A histidine on a β-strand, close to a glutamate and a short loop, marked the binding site on the target, an ASCH domain-containing protein from Ruminococcus bromii. The binder was a nanobody, numbered here sequentially along its chain. Every structure and binding effect described was computed, not measured.

Target sequence: MNNILISIKPQWCNLILNGRKTLEIRKSKPNLTTPFRCYIYCSEKNAQNPHHILEIHNSDGKIIKANGKVIGEFICDYIKEYRTELYESDGEYYENIREVWQSEDDSSEEEYRIIVSNDNGNLNHNEILQKSCLSLDELKKYVGLGDSHFFSWHISDFKLYDKPISIEKAPQTWCYCAKIKGEQNESDKKRSQ

Starting nanobody: EVQLVESGGGQVETGGSLRLSCQASGSTFSDYPMAWFRQRPGKEREFVATIYVLGVTITYGSSVKGRFTISRDNAKSTVYLQMNSLKPEDTAVYYCYAWKSGSSSWGQGTQVTVSS

This is the structural model for those sequences.
Amino acid sequence: MNNILISIKPQWCNLILNGRKTLEIRKSKPNLTTPFRCYIYCSEKNAQNPHHILEIHNSDGKIIKANGKVIGEFICDYIKEYRTELYESDGEYYENIREVWQSEDDSSEEEYRIIVSNDNGNLNHNEILQKSCLSLDELKKYVGLGDSHFFSWHISDFKLYDKPISIEKAPQTWCYCAKIKGEQNESDKKRSQ
Amino acid sequence: EVQLVESGGGQVETGGSLRLSCQASGSTFSDYPMAWFRQRPGKEREFVATIYVLGVTITYGSSVKGRFTISRDNAKSTVYLQMNSLKPEDTAVYYCYAWKSGSSSWGQGTQVTVSS
Repeated sequence: MNNILISIKPQWCNLILNGRKTLEIRKSKPNLTTPFRCYIYCSEKNAQNPHHILEIHNSDGKIIKANGKVIGEFICDYIKEYRTELYESDGEYYENIREVWQSEDDSSEEEYRIIVSNDNGNLNHNEILQKSCLSLDELKKYVGLGDSHFFSWHISDFKLYDKPISIEKAPQTWCYCAKIKGEQNESDKKRSQ
Repeated sequence: EVQLVESGGGQVETGGSLRLSCQASGSTFSDYPMAWFRQRPGKEREFVATIYVLGVTITYGSSVKGRFTISRDNAKSTVYLQMNSLKPEDTAVYYCYAWKSGSSSWGQGTQVTVSS
């Protein structure tokens, strides 16, 4: 069925490879039921900076620069929704990020919890920052404050391809795609003989 | 810079097992992907296995897949190579390798000899 091809910068790809990053933060989500497959395209932005080069070791013992290629895949097994708030009350200024979900007792009603606030310190923000590998400043710059929302896409079952795959057109953020194979199929191998 | 010291090499019979260790010091071990390479007599150094920082991503060379297992213990700053079903062609000096953008380090190597 439909899959996702998602562009991720090299430094974040490295954190996924290392197992530190298990949440990807995006301003949108696909119209797909979880679980669904996501292919990771490692973007070429800032490839002139040597610290933005993604290197992998393949089974032939080669070190491959994986920038600009599909490096692997994961299963997005759940998505969480968050809302940003900026409001004033009694001359005080409040900034909140809320996780939101559908109420168990009333499907027309939403429930929430505050995960970031400046009115009494930060509450449960540590998990989203740890698992996304974003600083609070980075998260705020990306999502903005005010009446907006964003999503966390959970990264599970990550698989690194032995040979990164070249593609014709990379998405700026993400797009729907057909299944992309991580290795040559049997017909390709027999044709090359 | 990270310094690497391998141990656990020795002589073993065909079909036997050995476990290599690589102790790291001098830098934050948990920031480095780690690998094992080996150099067989008269051959160039070849890749054996890689383990990324938290152990969720692992790659094996085709000649050792299914027989060797790489693992790491970040609390002890140590990476391991469990070698099972050893063959004479596994005879080599085994090197530990750590890399991170902008730097890399090799260990001194440990000899593994598999007798017929």

The first mutant carried W99R, in CDR3, where the tryptophan had rested against the target's histidine, H57. Following this change, the complex showed essentially unchanged predicted binding, and the starting design was retained. The arginine formed a salt bridge with target E55 and touched I63, perhaps just offsetting the lost aromatic contact.

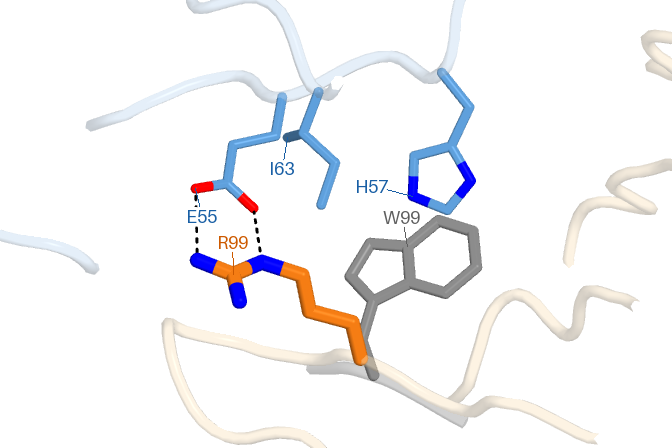
W99R beside target E55, H57 and I63, with the old side chain gray, the new one orange and target residues blue. Dashes in these pictures mark polar contacts in a single prediction; the text counts only contacts that most of the models share.

S101R replaced a CDR3 serine that only grazed target P50 and H51. Compared with the starting design, it produced tighter predicted binding and became the best design so far. The arginine lay against target P50 and I53 and hydrogen-bonded to the P50 backbone, probably because its length spanned a gap that serine could not.

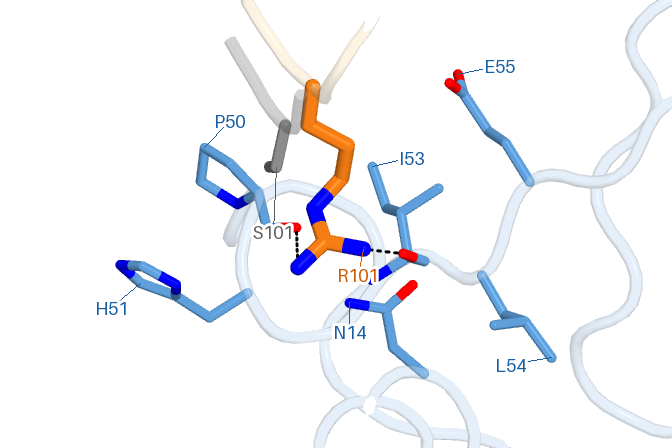
S101R with target P50, H51, I53 and E55.

Y52F removed the hydroxyl from a CDR2 tyrosine that touched target L17 and hydrogen-bonded to the H57 backbone. It left the nanobody a far weaker binder in the model and was dropped. No reliable binding arrangement emerged, but since only the hydroxyl differed, its hydrogen bond was probably important.

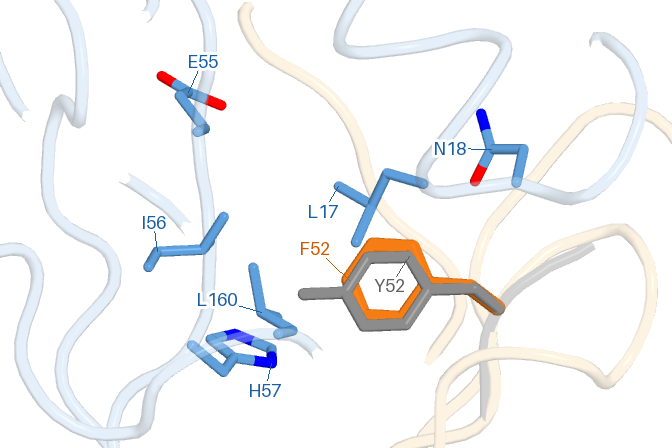
Y52F laid onto the earlier design's pose, near target L17, N18 and H57.

R101N shortened the side chain that reached target P50 and I53. The change lowered predicted affinity, so arginine stayed. Asparagine hydrogen-bonded to target H51 instead, apparently a poor substitute for the longer reach, and binder Y52 lost its bond to the target backbone.

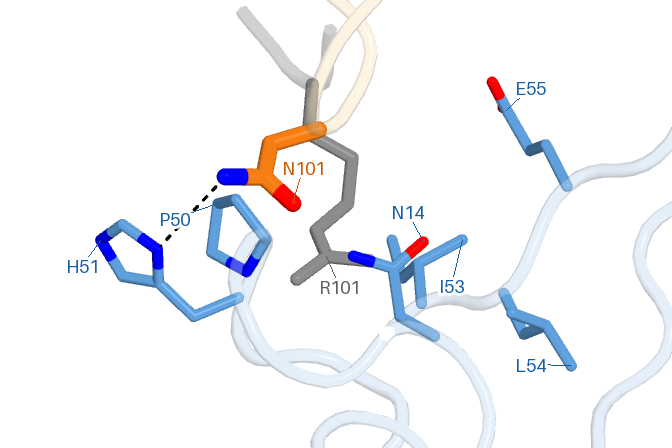
R101N with target P50, H51 and I53.

W99Y put a smaller aromatic ring in place of the tryptophan against target H57. Here the change lowered predicted binding and was discarded. The complex could not be modelled with confidence, leaving the cause uncertain.

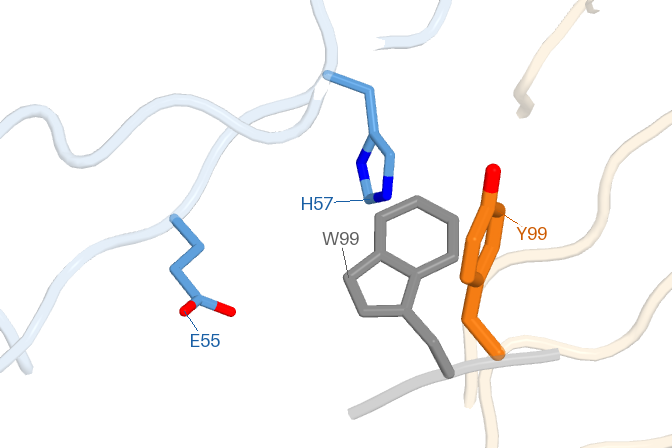
W99Y near target E55 and H57.

T50I exchanged a CDR2 threonine that, in the best design so far, hydrogen-bonded to target H57. Following this change, the complex showed improved predicted binding, and isoleucine was carried forward. It lay against the histidine, while binder F47 and T59 gained contacts with target S59 and N58, respectively. Nonpolar contact seemed to suit this spot better than the hydrogen bond had.

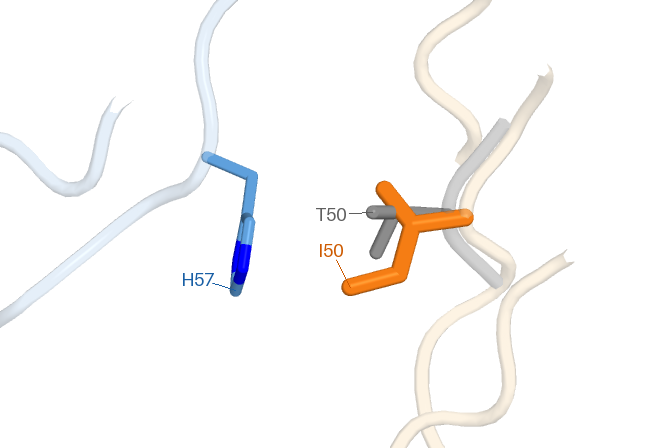
T50I beside target H57.

V53W enlarged a CDR2 valine that leaned on target N18. Compared with the best design so far, it produced much looser predicted binding and was rejected. The tryptophan touched target R20 as well as N18, but its bulk may have crowded the loop where CDR2 made backbone hydrogen bonds.

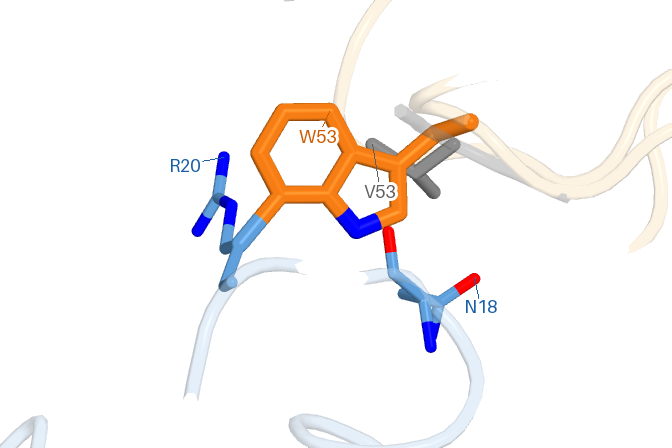
V53W with target N18 and R20.

V53G removed the same valine's side chain, which faced target N18. This left the nanobody a stronger predicted binder and was kept. Glycine scarcely met N18, and binder S30 now hydrogen-bonded to target R20 in place of an earlier backbone bond. Less bulk, or more backbone freedom, plausibly let CDR2 settle against the target.

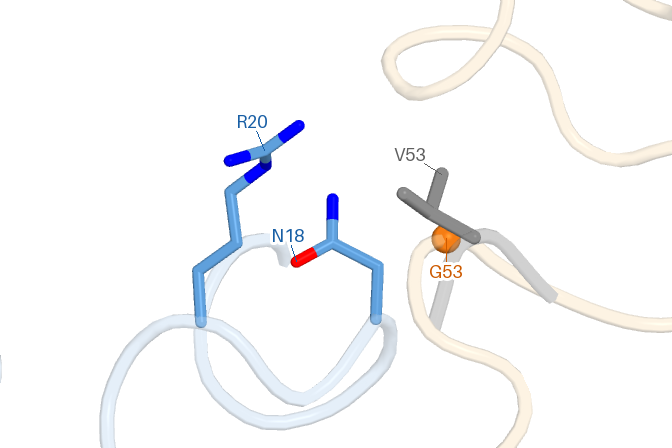
V53G with target N18 and R20.

V56L and R101V were made together. Binder V56 had touched target G19, while R101 contacted P50 and I53 and by now formed a salt bridge with E55. The pair sharply lowered predicted affinity and was set aside. Leucine found no lasting contact, valine met only target H51, and binder Y52 and T57 lost their hydrogen bonds to the target backbone. Neither change could be blamed alone.

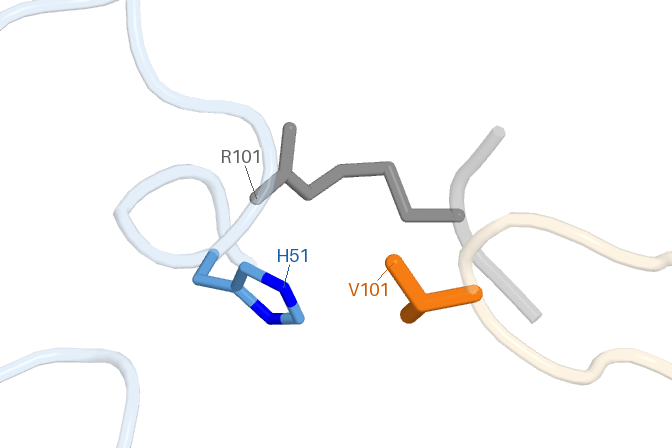
R101V near target H51, with the old binder laid onto the new pose.

G55M added a side chain at a CDR2 glycine that had no persistent target contact. Here the change greatly lowered predicted binding, so glycine remained. Methionine made no lasting contact either, and neighboring L54 lost touch with target G19. The loop may have needed a backbone conformation that glycine adopts most easily.

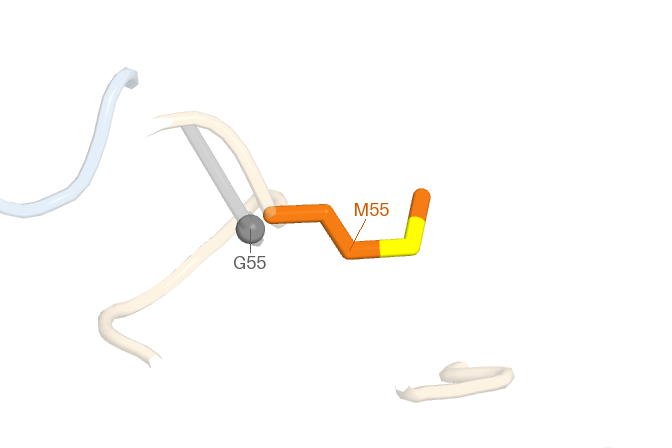
G55M, with no target residue close enough to be drawn.

Y52M substituted a flexible chain for the tyrosine that contacted target L17 and the H57 backbone. Following this change, the complex showed severely impaired predicted binding, and tyrosine was retained. Methionine still touched L17 but could not supply the hydrogen bond, suggesting that hydrophobic contact alone was insufficient.

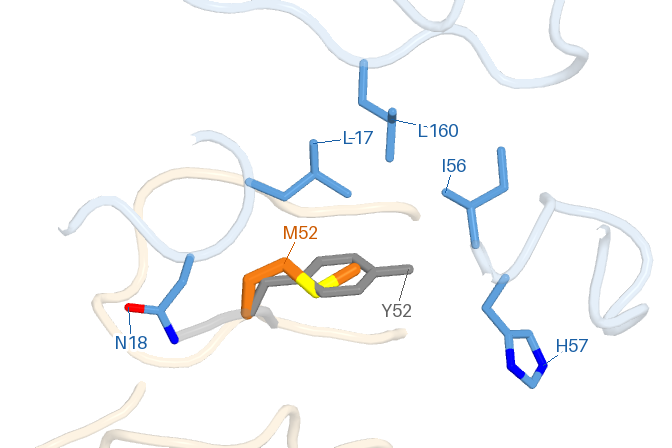
Y52M with target L17, H57 and L160.

The next mutant combined T57F and W99H. Binder T57 had hydrogen-bonded to the target L17 backbone and touched L17 and L160, while W99 lay against E55 and H57. Compared with the best design so far, the pair produced far looser predicted binding and was abandoned. No dependable pose was found. Losing the threonine hydroxyl may have mattered, but the two effects could not be separated.

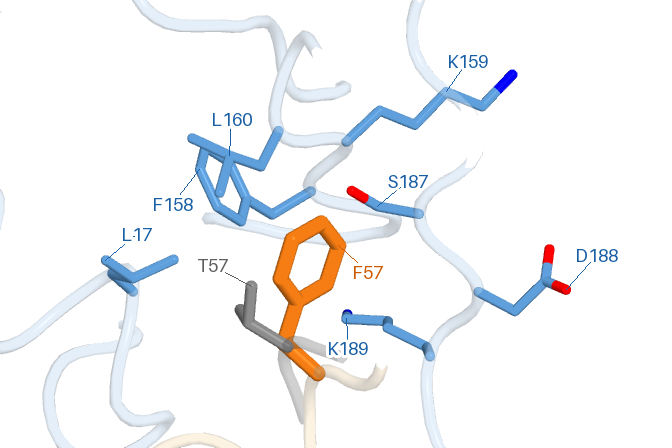
T57F near target L17, F158 and L160.

R101Y placed an aromatic ring where arginine engaged target P50, I53 and E55. It left the nanobody a weaker predicted binder and was not kept. Tyrosine held no stable contact, so size alone seemed unable to replace a flexible, positively charged side chain.

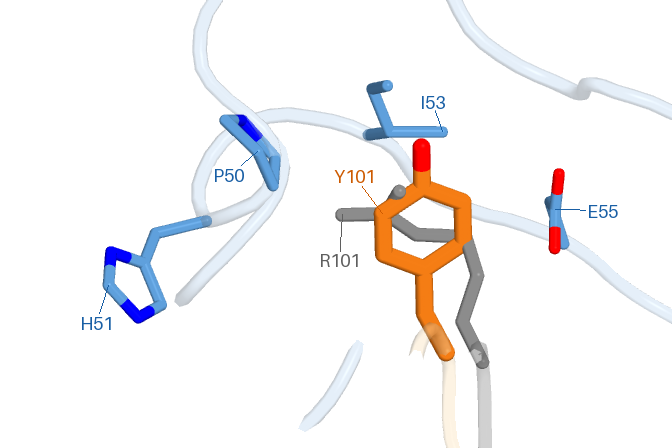
R101Y with target P50, H51, I53 and E55.

W99R was then paired with S104T in CDR3. The tryptophan had contacted target E55 and H57, whereas the serine had no persistent contact. Together the changes raised predicted affinity, and both were adopted. R99 formed a salt bridge with target E55 and touched H57 and I63, and binder Y97 gained a hydrogen bond to H57. T104 stayed clear of the target. The new contacts offered a plausible explanation, but W99R alone had been neutral in the starting design, so S104T or the intervening changes may have contributed.

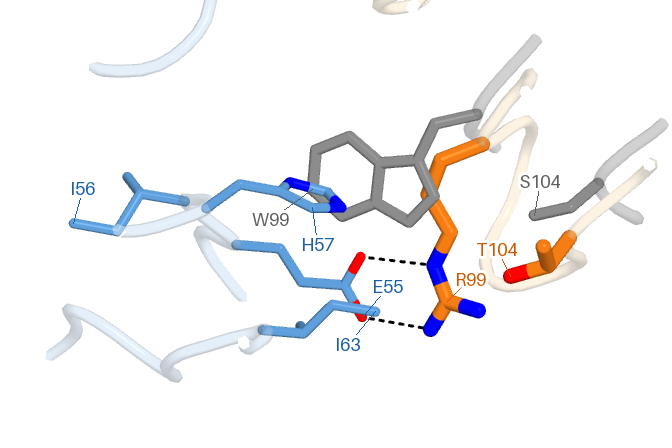
W99R and S104T, with target E55, H57 and I63.

Y52W introduced a larger ring for the tyrosine that touched target L17 and L160 and bonded to the H57 backbone. Here the change lowered predicted binding greatly and was rejected. Tryptophan contacted L17 and N18 but lacked that bond, while binder F47 and T59 slipped off target S59. As with phenylalanine and methionine, the missing hydroxyl was a likely cause.

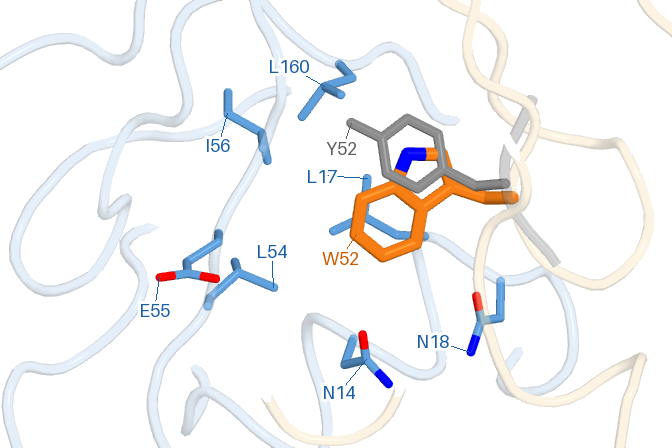
Y52W with target L17, N18 and L160.

The best design overall carried T50I, V53G, W99R, S101R and S104T. It had a confidently modelled interface and was predicted to bind far better than the starting nanobody.

Final nanobody: EVQLVESGGGQVETGGSLRLSCQASGSTFSDYPMAWFRQRPGKEREFVAIIYGLGVTITYGSSVKGRFTISRDNAKSTVYLQMNSLKPEDTAVYYCYARKRGSTSWGQGTQVTVSS

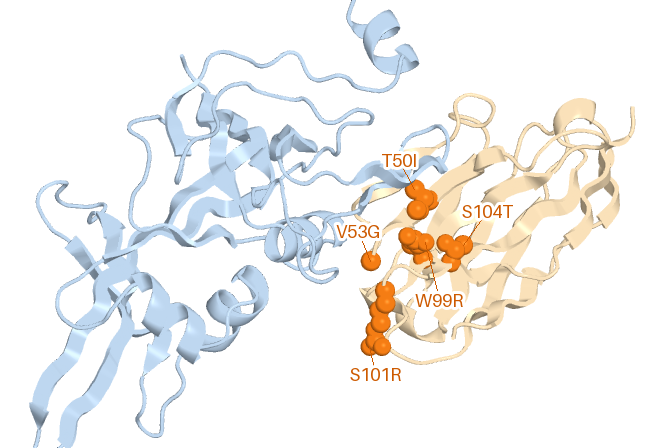
The final complex, with the target pale blue, the binder pale orange and side chains that differ from the start as orange spheres.

Against this target, the predictions favored a binder that surrounded H57, with nonpolar I50 against it, Y97 hydrogen-bonded to it and the Y52 hydroxyl reaching its backbone. Arginine suited binder position 99, opposite target E55, in the final combination. It was also the preferred residue at 101, although that side chain was not among the final interface contacts.

Elsewhere, the modelled interface relied on backbone hydrogen bonds from binder G53 and L54 to target N18, and on the T57 hydroxyl bonding to the target L17 backbone. Binder S30 and acidic D31 held target R20, while F47 covered the target loop from S59 to G61. The predictions favored glycine at binder positions 53 and 55, and argued against adding bulk there, replacing Y52, or putting tyrosine at 99 or 101.